Varying a minibinder against a phosphopantetheine-binding protein

The target is a phosphopantetheine-binding protein from Gammaproteobacteria, or possibly one domain of it. The site is a largely helical patch where hydrophobic side chains lie among polar and charged ones, and the binder is a 71-residue miniprotein that faces it with two helices.

Target sequence: MISKEKLLEIWKDALQENEVDLDKTLFDQGMDSIKVIDISEAIFKLTGIRLEWENFNITSSFNETYELLSSKFASA

Starting binder sequence: SNNKTIEEIIRELIYDYEGIRDWDKEDVEKVEKQLKEEKDETEEEIERKKYVIKNLKEAIKGMEKIIKILQ

Backbone model:
Amino acid sequence: MISKEKLLEIWKDALQENEVDLDKTLFDQGMDSIKVIDISEAIFKLTGIRLEWENFNITSSFNETYELLSSKFASA
Amino acid sequence: SNNKTIEEIIRELIYDYEGIRDWDKEDVEKVEKQLKEEKDETEEEIERKKYVIKNLKEAIKGMEKIIKILQ
Repeated sequence: MISKEKLLEIWKDALQENEVDLDKTLFDQGMDSIKVIDISEAIFKLTGIRLEWENFNITSSFNETYELLSSKFASA
Repeated sequence: SNNKTIEEIIRELIYDYEGIRDWDKEDVEKVEKQLKEEKDETEEEIERKKYVIKNLKEAIKGMEKIIKILQ
């Protein structure tokens, strides 16, 4: 399970910012698709979960991504 | 803002997806040009760029599917 703090560090590193809006899309925060790919790889390296484009893309937000990852660790 | 129809909302979504798709196509061209023109890159740098191109093409394909569904 990835911690919220570690996921936030991935976001901060990708945005090169100390403050991150948890609900804005990556697009609205000025990301490009190359950075989205980098975030996906960082998440995979920490969790073993490879997010597919349908579930994680430039229109994703931090909170949406954290909820998605949390649901994958919970047995539903 | 207050009075958008469902059709206007869908048209705005299509416009946004088309814009991102087109931007990603430009990024593919830029990275392909970098692979062609930059000298003295490491194998790691080359492999990263190939991986980026592959994933951008998958994103473009995904966005084209969504655009088609919305139309």

At the start, the binder's first helix meets target Phe27, Ser33, Ile34 and Ile58. Its second helix rests against target Ile37 and Trp53 and makes polar contacts with Asp38, Glu41 and Arg50. All structures and outcomes here come from computation, not measurement. Each candidate is made from the best design so far, called the parent sequence, and compared with it.

The first candidate changes binder Val31 to Phe in the first helix and Glu58 to Lys in the second. Neither original residue is in steady contact with the target. Predicted affinity is higher, and both changes enter the parent sequence. Phe31 rests against target Ile34 and Lys58 grazes target Glu52, while binder Ala59 loses contact with target Trp53. Extra hydrophobic cover for Ile34 is a plausible reason, but the two changes are not tested separately.

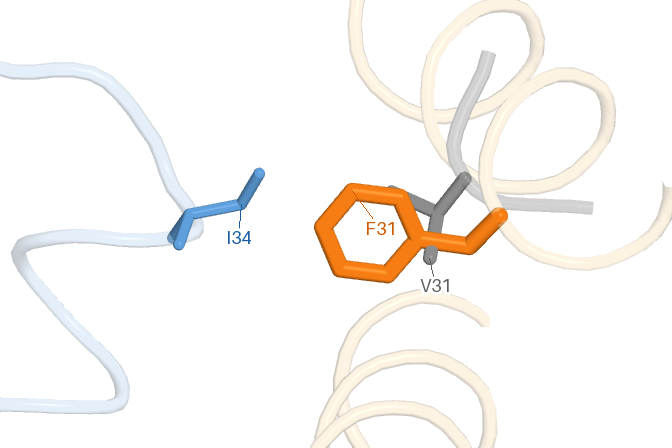
Binder Val31 to Phe beside target Ile34, with the old side chain in gray, the new one in orange and the target residue in blue. The close-ups each come from a single predicted structure, whose polar contacts are dashed; the text follows the consensus of the predictions, so the two can differ.

The next candidate changes Asp27 to Arg in the binder's first helix, where the aspartate lies against target Ile34. This is predicted to improve binding, so Arg27 is carried forward. The arginine touches the same isoleucine, and the contacts alone do not explain the gain. Its longer chain may cover Ile34 better, and a positive charge may be more welcome than a negative one near target Asp32.

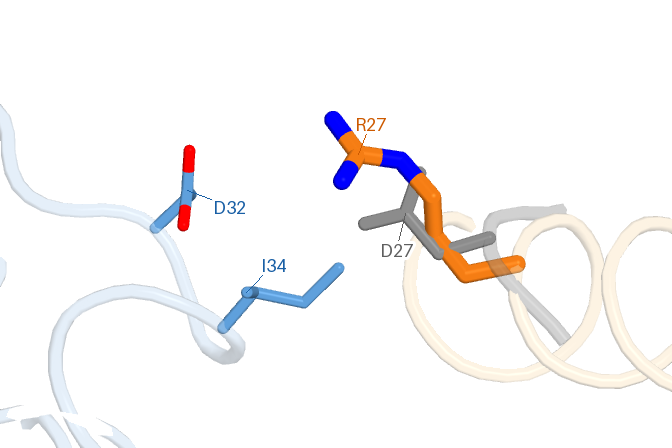
Binder Asp27 to Arg, with target Asp32 and Ile34.

Also in the first helix, binder Asp16 sits against target Phe27. Changing Asp16 to Asn makes predicted affinity much lower, and the parent sequence stays as it is. The asparagine has no lasting contact with the target. Since the two side chains are nearly the same size, the charge may help position this part of the binder, although no charged partner is evident.

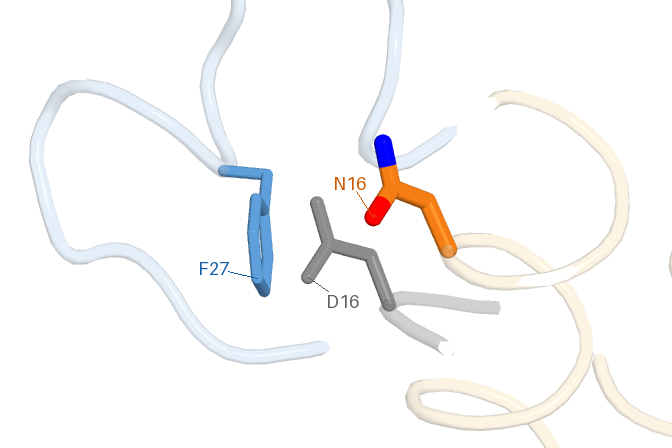
Binder Asp16 to Asn, with target Phe27.

Another candidate changes Ala59 to Arg in the binder's second helix. In the current parent sequence, this alanine is back in touch with target Trp53. The change is expected to hurt badly and is dropped. The binder can no longer be placed reliably on the target, so there are no new contacts to read. A likely difficulty is burying a charge among target Val36, Ile37 and Trp53.

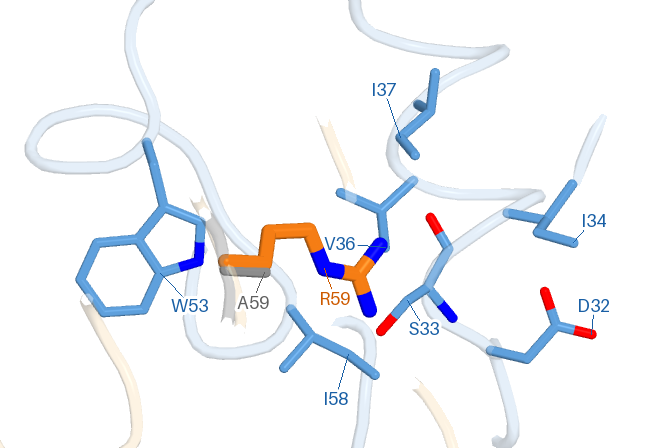
Binder Ala59 to Arg, overlaid on the parent sequence's pose, with target residues including Ser33, Val36, Ile37 and Trp53.

Two changes in the second helix come together next, Leu56 to Ile and Ile66 to Val. Binder Leu56 contacts target Ile37, and binder Ile66 contacts target Trp53. The pair is predicted to impair binding severely and is not kept. No trustworthy arrangement of the complex emerges. Moving a branch in one side chain and shortening the other may loosen the hydrophobic fit, though either could be responsible alone.

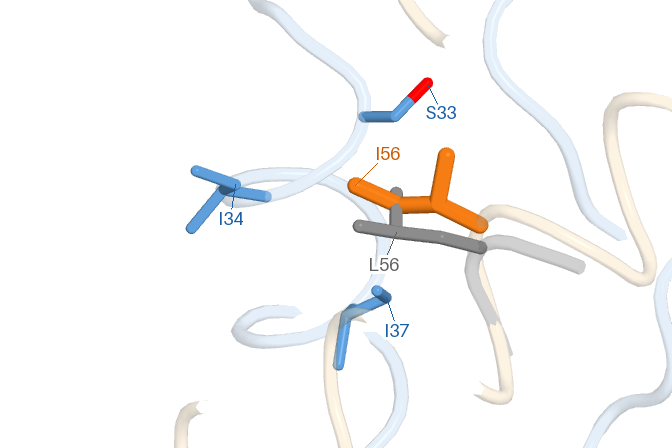
Binder Leu56 to Ile, with target Ser33, Ile34 and Ile37.

Back in the first helix, a candidate changes Arg27 to Lys, replacing the binder arginine that leans on target Ile34. Predicted affinity is far lower, so arginine stays. Lysine still reaches Ile34, but binder Met63 comes away from target Trp53. Positive charge alone seems insufficient here. Arginine's broad, flat guanidinium group may offer a fit that lysine's small amino group cannot, though the contacts do not establish this.

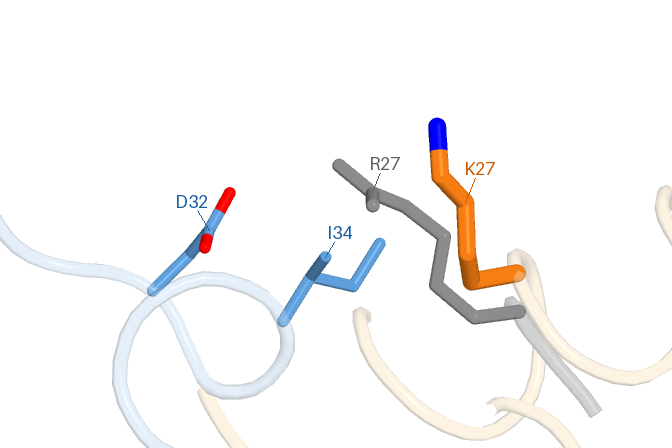
Binder Arg27 to Lys, with target Asp32 and Ile34.

Binder Ile20, in the first helix, nestles against target Phe27 and Ile58. The change of Ile20 to Leu is expected to hurt a great deal and is set aside. Leucine keeps both partners, so the contacts leave the loss unexplained. The two residues are isomers, which suggests that the position of the branch matters to this surface.

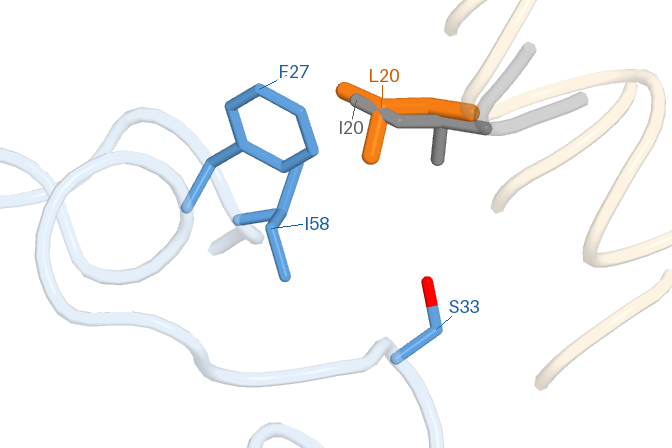
Binder Ile20 to Leu, with target Phe27, Ser33 and Ile58.

The following candidate changes Ala59 to Met, at the binder's small second-helix contact with target Trp53. Predicted affinity is lower, and alanine remains. Methionine reaches target Ser33, Val36 and Ile37 instead of Trp53. Elsewhere, binder Tyr17 parts from target Thr59, binder Lys58 loses the salt bridge it makes to target Glu52 in the parent sequence, and binder Met63 leaves Trp53. The new contacts may come at the price of shifting the rest of the interface.

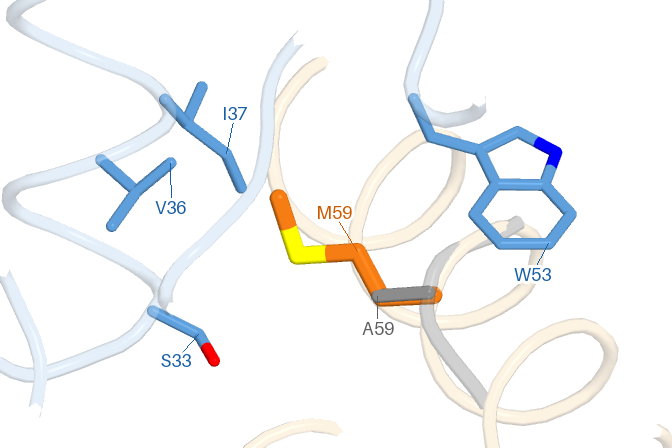
Binder Ala59 to Met, with target Ser33, Val36, Ile37 and Trp53.

Next, Ile20 to Met is paired with Gly62 to Met. Binder Ile20 touches target Phe27 and Ile58, while Gly62, in the second helix, only brushes target Trp53. Together they are predicted to impair binding greatly, and neither is retained. Met20 keeps the same partners and Met62 meets target Asn57. However, binder Met63 and Ile66 both lose Trp53, and binder Tyr51 loses its hydrogen bond to target Glu41. Bulk at position 62 may displace the second helix, though the altered shape at position 20 could also contribute.

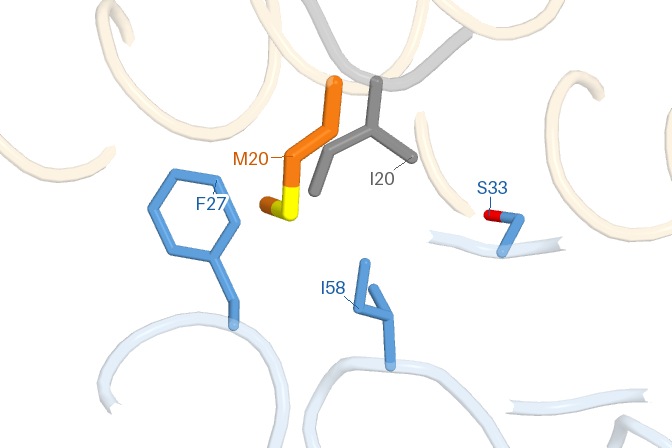
Binder Ile20 to Met, with target Phe27, Ser33 and Ile58.

Another pairing changes Asp16 to Pro and Ala59 to Gly, at binder residues that contact target Phe27 and Trp53 respectively. This candidate has much lower predicted affinity and is discarded. Pro16 still lies on Phe27, but Gly59 hardly reaches Trp53, and binder Ile66 loses that tryptophan. Proline lacks the backbone hydrogen that helices use for bonding, and glycine is very flexible, so either may unsettle its helix.

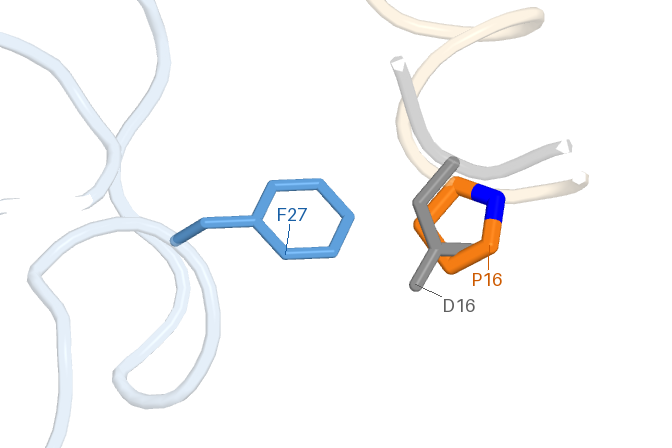
Binder Asp16 to Pro, with target Phe27.

A single change, Ile20 to Ala, returns to the binder's contact with target Phe27 and Ile58. It is expected to hurt substantially, and isoleucine stays. Alanine loses Phe27 and only skims Ile58, probably leaving hydrophobic surface uncovered. Read alongside the leucine result, this suggests that the position needs both isoleucine's volume and its shape.

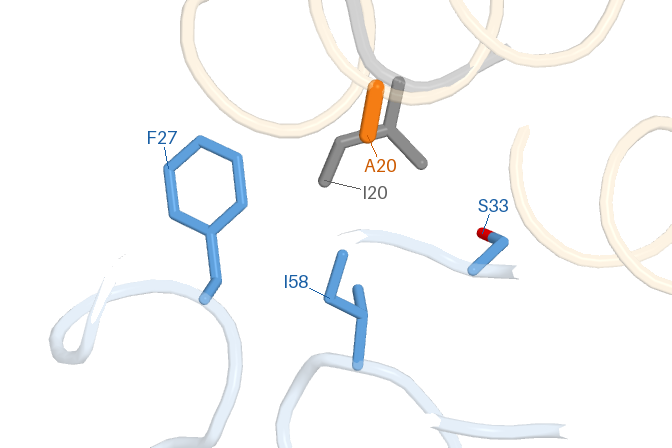
Binder Ile20 to Ala, with target Phe27, Ser33 and Ile58.

Ile20 to Met then appears with Tyr51 to Met. Binder Ile20 has its usual partners, target Phe27 and Ile58, while Tyr51 in the second helix lies on target Ile37 and hydrogen bonds to Glu41 and Arg50. Predicted affinity is far lower, and the parent sequence is unchanged. The modelled placement is too uncertain to interpret. Methionine cannot reproduce the bonds of tyrosine's hydroxyl group, but Met20 also features in another poorly ranked pair, so the blame cannot be assigned.

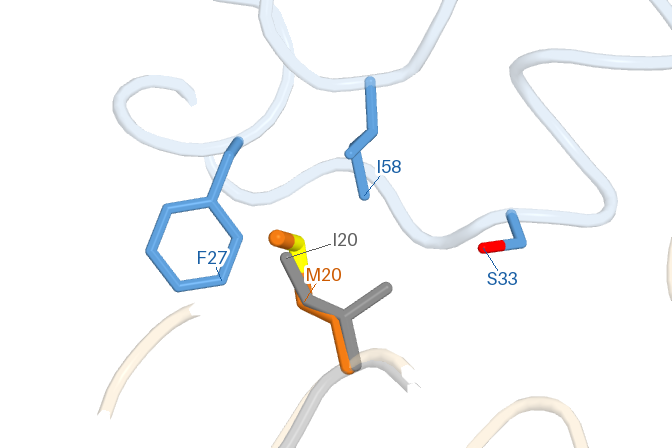
Binder Ile20 to Met, overlaid on the parent sequence's pose, with target Phe27, Ser33 and Ile58.

In the second helix, a candidate combines Arg48 to Val with Val52 to Phe. Binder Arg48 forms a salt bridge with target Asp38, and Val52 sits against target Ile34. The combination is predicted to impair binding sharply and is left behind. It yields no dependable binding geometry. Valine cannot make the salt bridge, and phenylalanine may crowd Ile34, which binder Arg27 and Phe31 already touch.

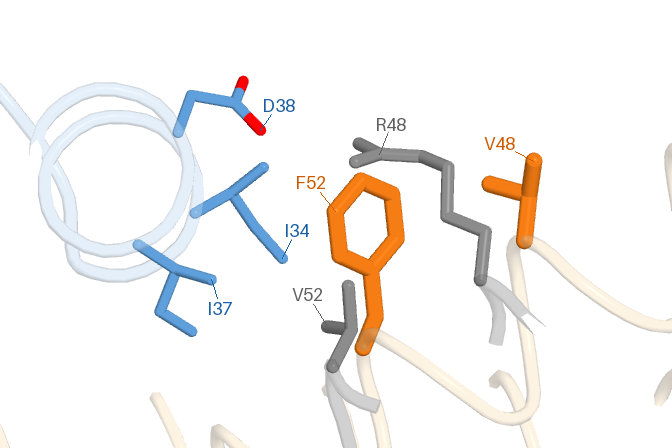
Binder Val52 to Phe and Arg48 to Val, with target Ile34, Ile37 and Asp38.

A turn further along that helix, binder Asn55 rests on target Ile37. With Asn55 to Gly, predicted affinity is much lower, so asparagine is kept. Glycine makes only glancing contact with Ile37. Removing the side chain probably costs both surface fit and helix stability, since even a polar residue can supply useful packing.

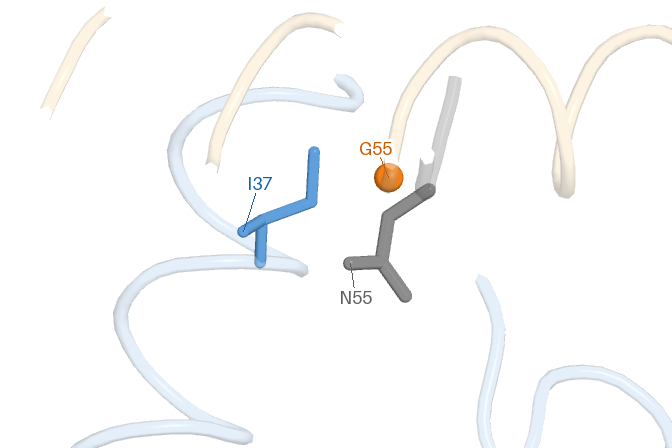
Binder Asn55 to Gly, with target Ile37.

The next candidate changes Asp24 to Ile and Arg48 to Ala. Binder Asp24, in the first helix, hydrogen bonds to target Ser33, while Arg48 pairs with target Asp38. These changes are expected to hurt severely and are not adopted. The prediction does not settle on a credible complex. Neither new side chain can make the original polar interaction, so each helix may lose a contact that holds it in register.

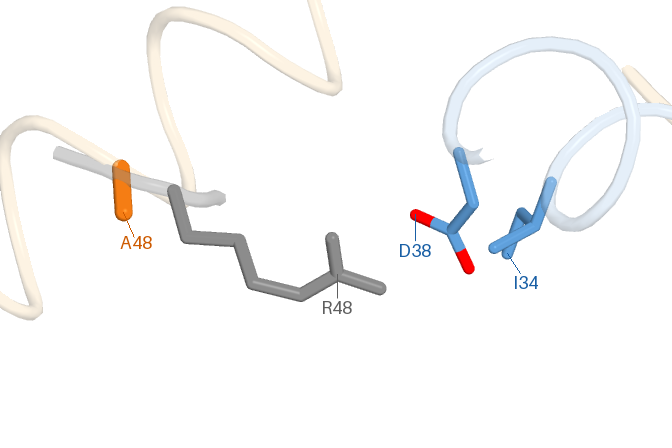
Binder Arg48 to Ala, overlaid on the parent sequence's pose, with target Ile34 and Asp38.

Another candidate changes Ala59 to Phe and Met63 to Trp, two residues of the binder's second helix that both touch target Trp53. The pair is predicted to improve binding and joins the parent sequence. Phe59 keeps Trp53 and adds target Ser33, Val36 and Ile37, while Trp63 spans target Trp53, Asn57, Ile58 and Thr59. The rings appear to broaden the interface without giving up Trp53, which methionine at position 59 does not manage. Whether either would help alone is unknown.

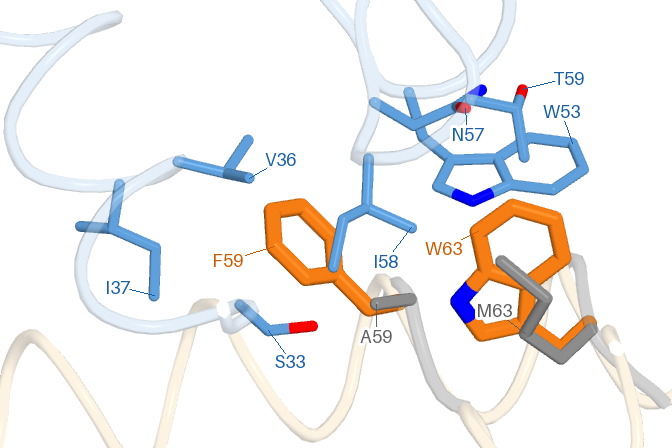
Binder Met63 to Trp and Ala59 to Phe, with target Ser33, Val36, Ile37, Trp53, Asn57, Ile58 and Thr59.

That candidate is the best overall. It carries Asp27 to Arg, Val31 to Phe, Glu58 to Lys, Ala59 to Phe and Met63 to Trp. Its predicted affinity is far higher than the starting binder's, and its interface is modelled with confidence.

Final binder sequence: SNNKTIEEIIRELIYDYEGIRDWDKERVEKFEKQLKEEKDETEEEIERKKYVIKNLKKFIKGWEKIIKILQ

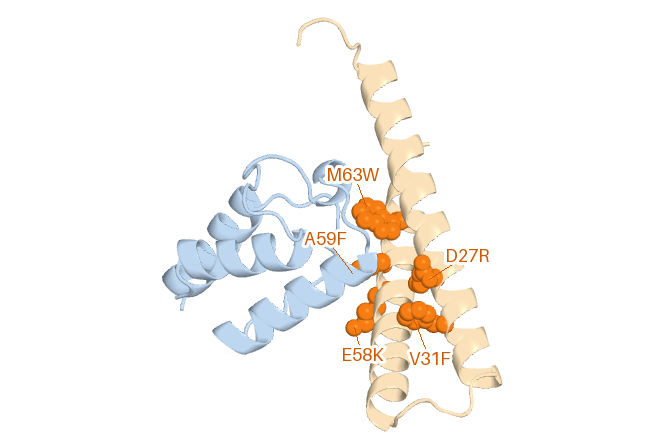
The whole final complex, with the target in pale blue, the binder in pale orange and side chains that differ from the start as orange spheres.

The predictions favor a binder that closely covers this target's hydrophobic patch. On the first helix, that means isoleucine at position 20 against target Phe27 and Ile58, aspartate at 16, and Trp23, Arg27 and Phe31 around target Ile34. On the second, binder Tyr51, Val52, Asn55 and Leu56 surround target Ile37, while the aromatic pair at 59 and 63 joins Ile66 on target Trp53. The favored designs also keep polar links from binder Asp24 to target Ser33, binder Arg48 to target Asp38, and binder Tyr51 to target Glu41 and Arg50, although these are probed only in paired changes.

The predictions argue against trimming binder positions 20 or 55, placing arginine or methionine at 59, and combinations that pull the second helix's Met63 or Ile66 off target Trp53. They also advise caution with swaps that look conservative, since Asp16 to Asn, Ile20 to Leu and Arg27 to Lys each carry a large cost in predicted affinity.